# Editing a nanobody against a DUF5666 domain-containing protein

We began with a nanobody lying across the strands and connecting loops of a DUF5666 domain-containing protein from Corallococcus llansteffanensis. None of these binders was made or assayed, so every structure and binding effect here is a prediction.

Target: MPLETPDFYGTVTMAEGQGFTVRDDDGVERPFVVAPTTRILRDGKRVARAQLHEGVQVHTTYGERLGTWVATDVEIYSGTPSRDLTAAAAPAKR

Starting nanobody: QVQLVETGGGLVQPGGSLRLSCTASGFTFSGAMMTWYRQAPGKQRELVAVINDEYGLINYTDSVRGRFTISRDNTKNMVYLQMNSLKPEDTAVYYCNVGVSSSWGQGTQVTVSS

Modelled complex:
């Protein structure tokens, strides 16, 4: 059975330094850390960190360490993301 | 159980300052990502500032950058928000939280009124 990777969909509301914040359609706003290993992707291709800025829509996969969400992959997209219906239906982090 | 107690709010004139405090318990405080949020009447709760010492992260929403300073004291399990040059649009209930927690304190009211 494949492990489910935690993820979060939304619009970037803050991006600077080692972190960024994302707000989903329900108004939930979450902060994430950008580690040196974090990949920033657009259309499946790695792009510069600067592409991650306020206003872009992202699909963030992440791990948790000591009460901190550390981004693994940040996919910048336009339109409906491939996993948005599944992610929206799943219970969040309860 | 995560517990968060916010204090330090009050009524202040524009241009004034306040220092908010957050006492945290029920989790390992050192290394945790601590946040300040605020919620104005009729608005969604928004993130104001974040701090994580393990990753060297300190960040702010644009509307408070240069005016607010987040800090922490790991020996007291406390987080602070120094708010300077306050504006009426900073009026809100302020909440602290740990990044993965869905538990909220009562918050502390900040009112900036001319």
């Amino acid at each position: 059975m494949p492990l489910e990777t935690p993820d979060f969909y939304g619009t970037v509301t803050m991006a600077e330094g080692q972190g960024f914040t994302v707000r989903d359609d329900d108004g939930v706003e979450r902060p994430f850390v950008v580690a040196p290993t974090t990949r920033i992707l657009r259309d499946g291709k790695r792009v510069a960190r600067a592409q991650l800025h306020e206003g872009v829509q992202v699909h963030t996969t992440y791990g948790e360490r000591l009460g901190t969400w550390v981004a693994t992959d940040v996919e910048i997209y336009s339109g409906t993301p491939s996993r948005d219906l599944t992610a929206a239906a799943a219970p969040a982090k309860r | 159980q995560v517990q968060l107690v916010e204090t330090g709010g009050g009524l202040v004139q524009p241009g004034g300052s306040l220092r908010l405090s957050c006492t945290a318990s029920g989790f390992t405080f050192s290394g945790a990502m601590m946040t300040w949020y605020r919620q104005a009447p009729g608005k969604q709760r928004e993130l104001v500032a974040v701090i994580n010492d393990e990753y060297g992260l300190i960040n702010y929403t644009d509307s408070v950058r240069g005016r607010f300073t987040i800090s922490r004291d790991n020996t007291k399990n406390m987080v602070y928000l120094q708010m300077n040059s306050l504006k009426p649009e900073d009026t809100a209930v302020y909440y602290c939280n740990v990044g993965v927690s869905s538990s909220w304190g009562q918050g502390t009211q900040v009112t900036v009124s001319s």

Numbering runs sequentially along each chain, with no antibody scheme applied.

The nanobody used both its framework and its CDR loops. Framework residues Tyr37 and Leu47 hydrogen-bonded to the target's Glu29, and Leu47 also covered the target's Met14, Thr21 and Pro31. Met33 of CDR1 lay against the target's Pro31 and Thr68. CDR2 stretched from the target's Glu16 to its Arg65, while CDR3 met the target's turn around Gly67.

In each trial we compared an edit with the parent, the highest-ranked design up to that point.

## Y55W

Y55W in CDR2 decreased predicted affinity. The parent's Tyr55 rested on the target's Val33, Thr68 and Val70, whereas the tryptophan variant could not be placed reliably. The larger indole may have fitted that patch poorly. We kept tyrosine.

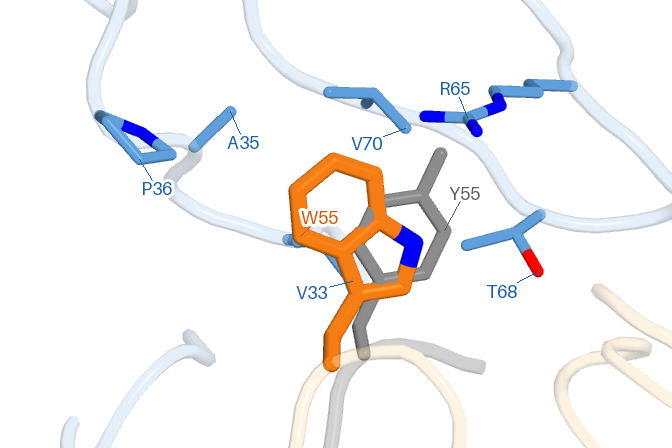
Y55W near the target's Val33, Thr68 and Val70, with the old side chain gray, the new one orange and target residues blue. Throughout, dashed lines are the polar contacts of just the one model drawn; the discussion ignores those that don't recur across predictions.

## Y55Q

Y55Q brought a large predicted loss, and again no trustworthy pose emerged. A flexible, polar glutamine probably could not replace the ring's flat face against the target's valines, so Tyr55 stayed.

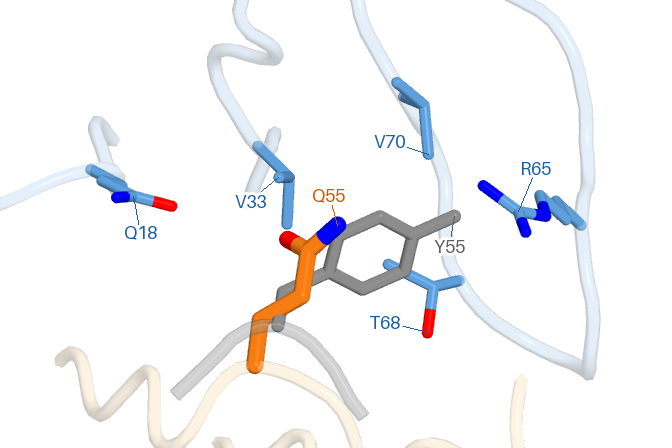
Y55Q beside the target's Val33, Thr68 and Val70.

## V100T

With V100T in CDR3, predicted affinity increased. Valine had touched the target's Glu64, Gly67 and Trp69, and threonine retained them all while adding Thr68. It keeps valine's branched shape but trades a methyl for a hydroxyl, which plausibly suited this partly polar site. This design became the parent.

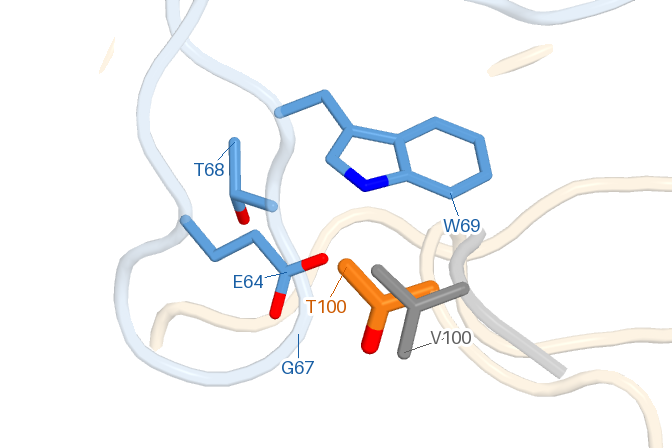
V100T among the target's Glu64, Gly67, Thr68 and Trp69.

## G99R

G99R, next door in CDR3, was expected to hurt binding badly. Gly99 had formed a backbone-to-backbone hydrogen bond with the target's Gly67, but the variant's position was uncertain. So close an approach probably left no room for a long, charged side chain, and we dropped the edit.

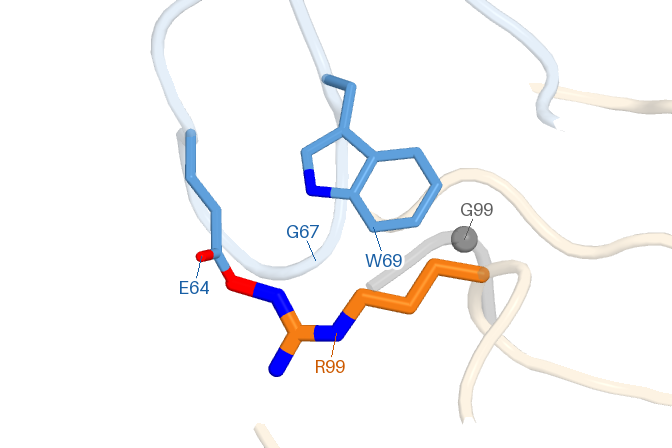
G99R with the target's Glu64, Gly67 and Trp69.

## E54K

E54K in CDR2 was predicted to diminish binding sharply. The nanobody's Glu54 had formed a salt bridge with the target's Arg65, and lysine would set positive charge against positive charge. Repulsion was a likely cause, although the variant gave no dependable pose in which to check it. Glutamate remained.

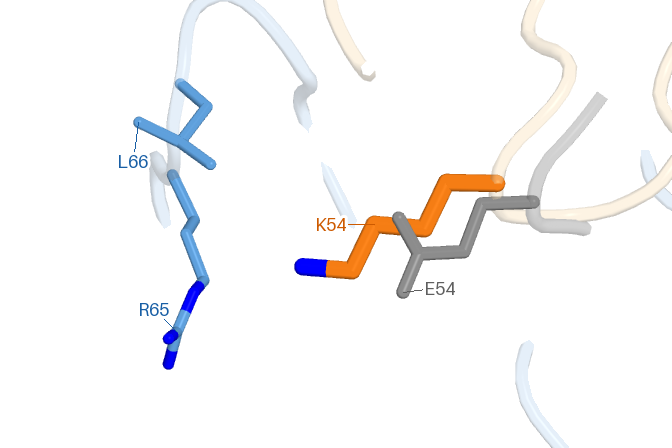
E54K next to the target's Arg65 and Leu66.

## N59R

By the score, N59R in CDR2 was far inferior. Asn59 had lain against the target's Met14 and Glu16 and hydrogen-bonded to the Glu16 backbone. Arginine might seem a natural partner for that glutamate, but the modelled complex became unreliable. A short amide probably reached the backbone in a way arginine could not, so we retained it.

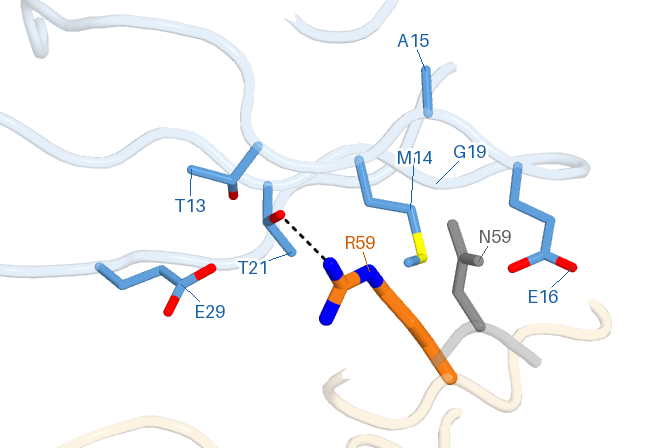
N59R near the target's Met14, Glu16 and Gly19.

## Y55L

Y55L produced a steep drop in predicted affinity. In this parent, Tyr55 sat against the target's Val33 and Val70, and with leucine the binding mode was unresolved. Hydrophobicity alone was apparently insufficient. Since tryptophan was the least damaging replacement, the site seemed to favor an aromatic ring, preferably of tyrosine's size. Tyr55 stayed.

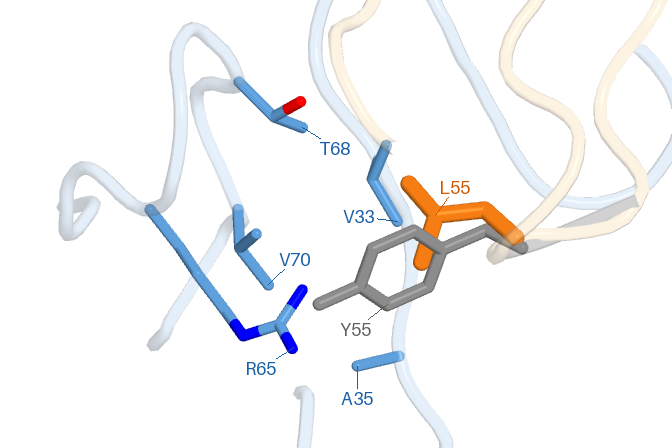
Y55L, overlaid on the earlier design's pose, near the target's Val33, Thr68 and Val70.

## L57I

L57I in CDR2 gave a large predicted gain. Both isomers touched the target's Gln18 and Gly19, so the local contacts did not explain it. Elsewhere, the nanobody's Met33 gained a backbone-to-backbone hydrogen bond with the target's Gly67, and its Tyr55 reached the target's Gln18. Isoleucine branches nearer the backbone and may have steadied CDR2, seating the whole nanobody better. We carried it forward alongside Thr100.

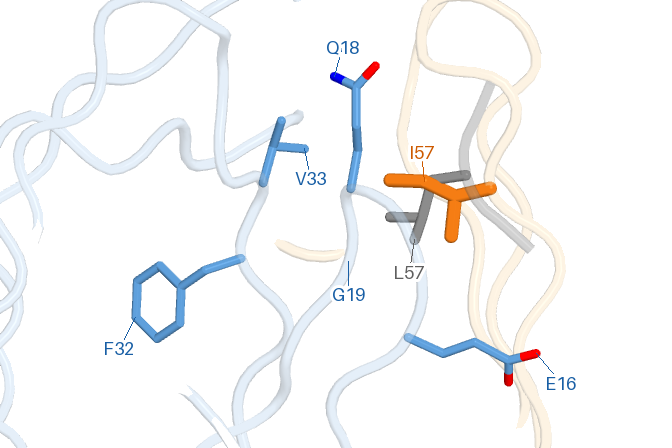
L57I beside the target's Gln18, Gly19 and Val33.

## T100Y

Predicted affinity decreased with T100Y. In this parent, Thr100 hydrogen-bonded to the target's Glu64 and fitted against Glu64, Gly67, Thr68 and Trp69. Tyrosine held only Gly67 and Trp69, and although the nanobody's Gly99 regained its backbone bond to Gly67, that did not compensate. The ring probably carried its hydroxyl too far out to reach the glutamate. We kept threonine.

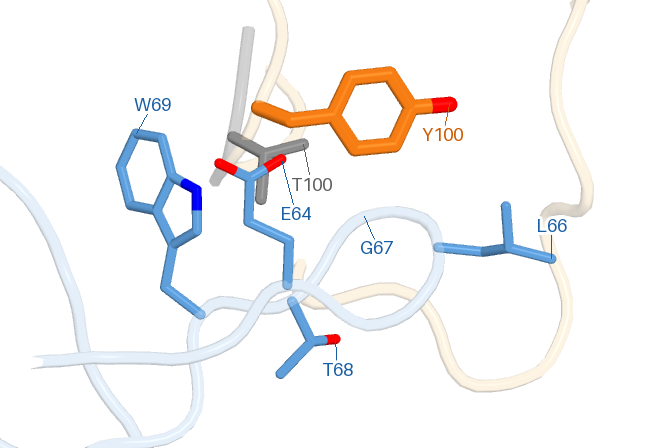
T100Y with the target's Glu64, Gly67, Thr68 and Trp69.

## A32S

A32S in CDR1 left predicted affinity essentially unchanged. Alanine and serine both merely grazed the target's Leu66, Gly67 and Thr68, and the added hydroxyl found no lasting partner. The parent stood.

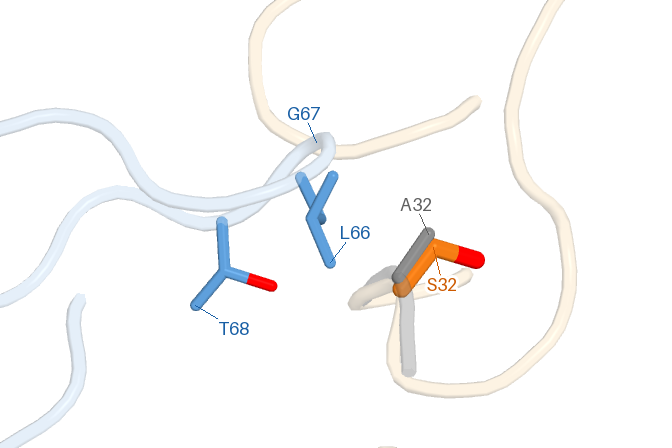
A32S near the target's Leu66, Gly67 and Thr68.

## T100L

T100L was predicted to diminish binding greatly. Leucine still met the target's Glu64 and Trp69 and reached its Tyr62, but gave up Gly67, Thr68 and the hydrogen bond to Glu64. The nanobody's Val98 also left the target's Gly67, even as Gly99 bonded to it. Taken with valine and tyrosine, this suggested that the site preferred a compact side chain bearing a hydroxyl, and Thr100 remained.

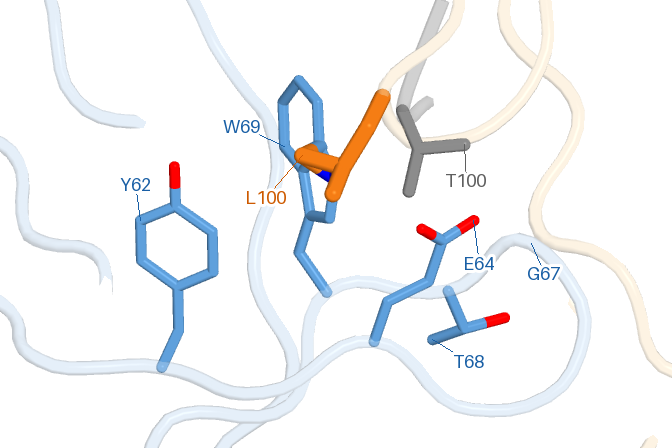
T100L among the target's Tyr62, Glu64 and Trp69.

## G99A

G99A was predicted to boost binding. In this parent, glycine only brushed the target's Pro31, Gly67 and Trp69, whereas alanine's methyl settled against Pro31. The nanobody's Thr35 and Leu47 lost contact with that proline, and its Met33 left the target's Val33. Filling a small gap, and perhaps stiffening CDR3, apparently outweighed those losses. Ala99 joined Ile57 and Thr100 in the new parent.

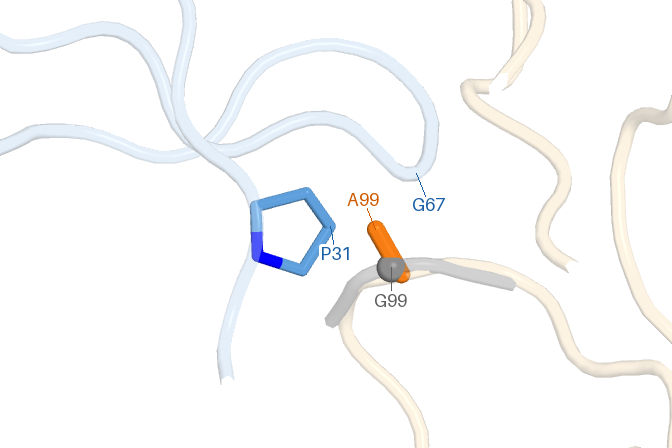
G99A beside the target's Pro31 and Gly67.

## A99L

A99L caused a large predicted loss. Leucine touched more of the target, adding Thr68 and Trp69 to Pro31, and the nanobody's Leu47 returned to that proline. But framework Tyr37 lost both its hydrogen bond and its packing with the target's Glu29, and Leu47 left the target's Thr21. The extra bulk may have levered the framework away. With arginine also disfavored, there seemed to be room for a methyl and little more, so we kept alanine.

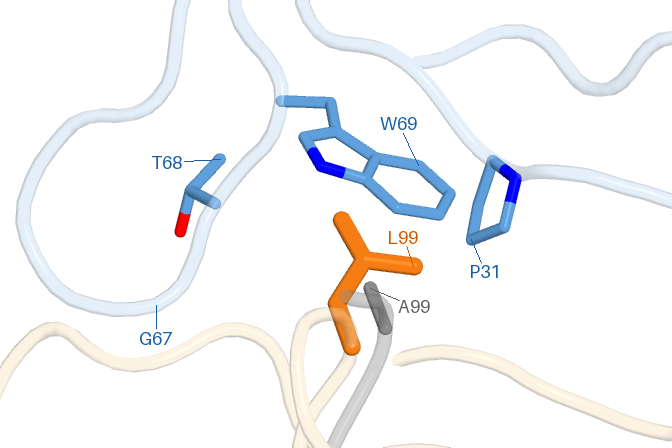
A99L with the target's Pro31, Thr68 and Trp69.

## N52S

N52S in CDR2 was about level with the parent by the score. Asn52 had hydrogen-bonded to the target's Thr68, while the shorter serine made no persistent contact. The nanobody's Tyr55 shifted from the target's Gln18 to Thr68, and its Asn59 lost a bond to the target's Gly19 backbone. The Asn52 bond thus looked dispensable, perhaps because tyrosine covered for it. The parent was unchanged.

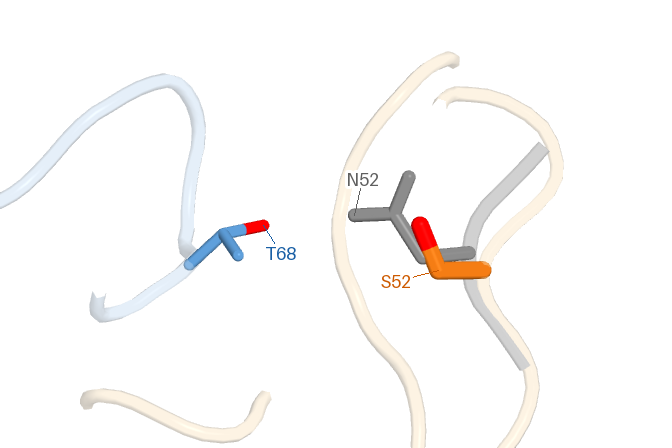
N52S near the target's Thr68.

## T28P

T28P in CDR1 was expected neither to help nor to hurt. Neither residue engaged the target consistently, and the loop apparently tolerated proline's rigidity. We left threonine in place.

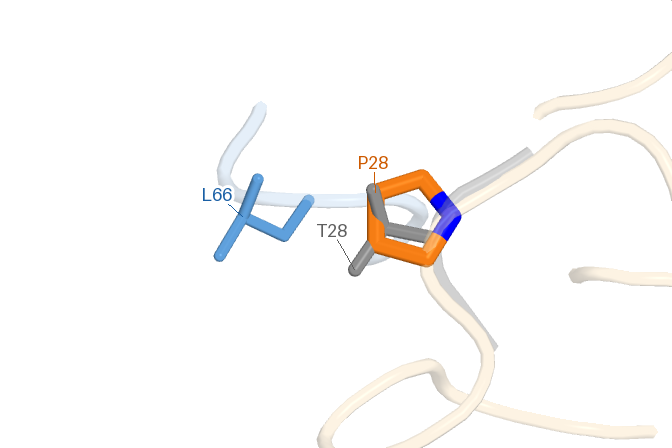
T28P with the target's Leu66.

## V98N

With V98N in CDR3, predicted affinity fell sharply. Val98 had pressed against the target's Gly67, which asparagine only skimmed. The nanobody's Gly31 gained a backbone hydrogen bond to the target's Thr68, but its Tyr37 no longer lay against the target's Glu29. A branched, nonpolar residue probably supported CDR3 against the turn better than an amide could. Valine stayed.

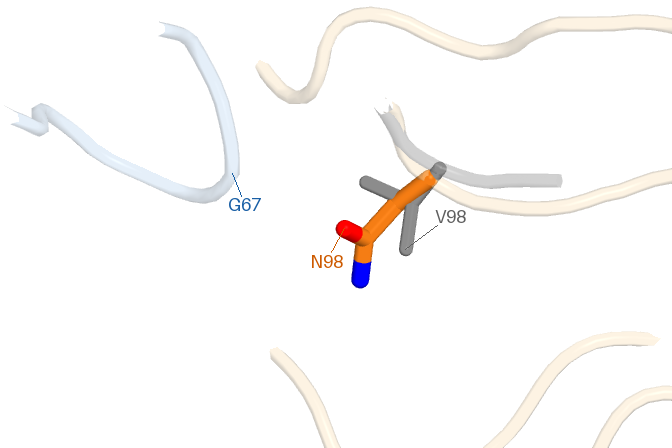
V98N beside the target's Gly67.

## I57N

I57N was expected to hurt binding severely. Isoleucine's snug fit with the target's Gln18 and Gly19 gave way to glancing contacts with these and with Glu16, Phe32 and Val33. The nanobody's Tyr55 left the target's Gln18, Asn59 lost its bond to the Gly19 backbone, and Tyr37 lost its packing with Glu29. Together with leucine, this suggested that both nonpolar character and branching mattered here. We kept isoleucine.

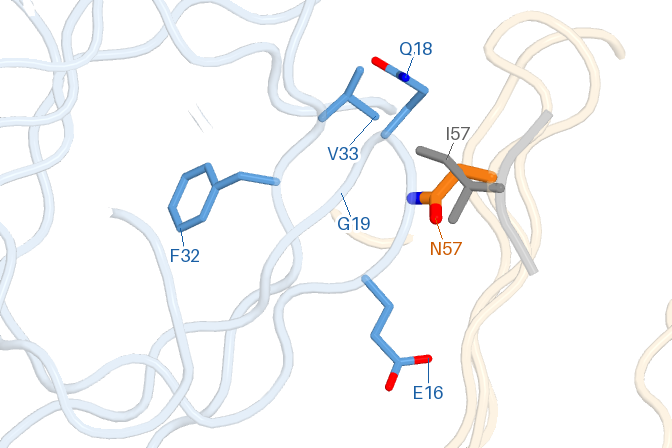
I57N among the target's Glu16, Gln18, Gly19, Phe32 and Val33.

## L57I+G99A+V100T

The best design overall carried L57I+G99A+V100T. It was far superior to the start by the score, and its interface was modelled with confidence. Each edit had added, moved or replaced only a methyl group.

Final nanobody: QVQLVETGGGLVQPGGSLRLSCTASGFTFSGAMMTWYRQAPGKQRELVAVINDEYGIINYTDSVRGRFTISRDNTKNMVYLQMNSLKPEDTAVYYCNVATSSSWGQGTQVTVSS

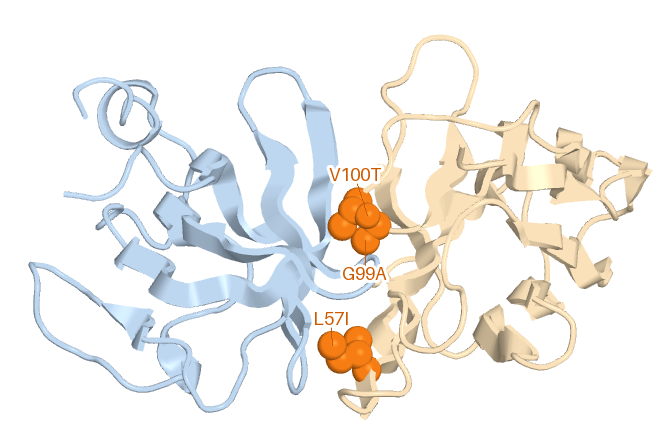
The whole final complex, with the target pale blue, the nanobody pale orange and the side chains that differ from the start as orange spheres.

## What this target wants from a binder

In CDR2, the predictions favored isoleucine at 57 against the target's Gln18 and Gly19, tyrosine at 55 over the target's Val33, and asparagine at 59 bonding to the target's backbone. They also preferred glutamate to lysine at 54, near the target's Arg65, although that salt bridge was not among the final contacts.

In CDR3, they favored compact residues: valine at 98 against the target's Gly67, alanine at 99 on its Pro31, and threonine at 100 bonding to its Glu64.

The nanobody's Met33, Tyr37, Leu47 and Val50 held the target around Glu29, Pro31 and Thr68, and its framework Arg65 paired with the target's Glu16. These were never edited, so their importance was only inferred. Nanobody positions 28, 32 and 52 tolerated the changes tried.

The predictions argued against bulk at 99 or 100, a polar amide at 55, 57 or 98, and positive charge at 54 or 59. They favored small refinements of fit over larger side chains that reached more of the target.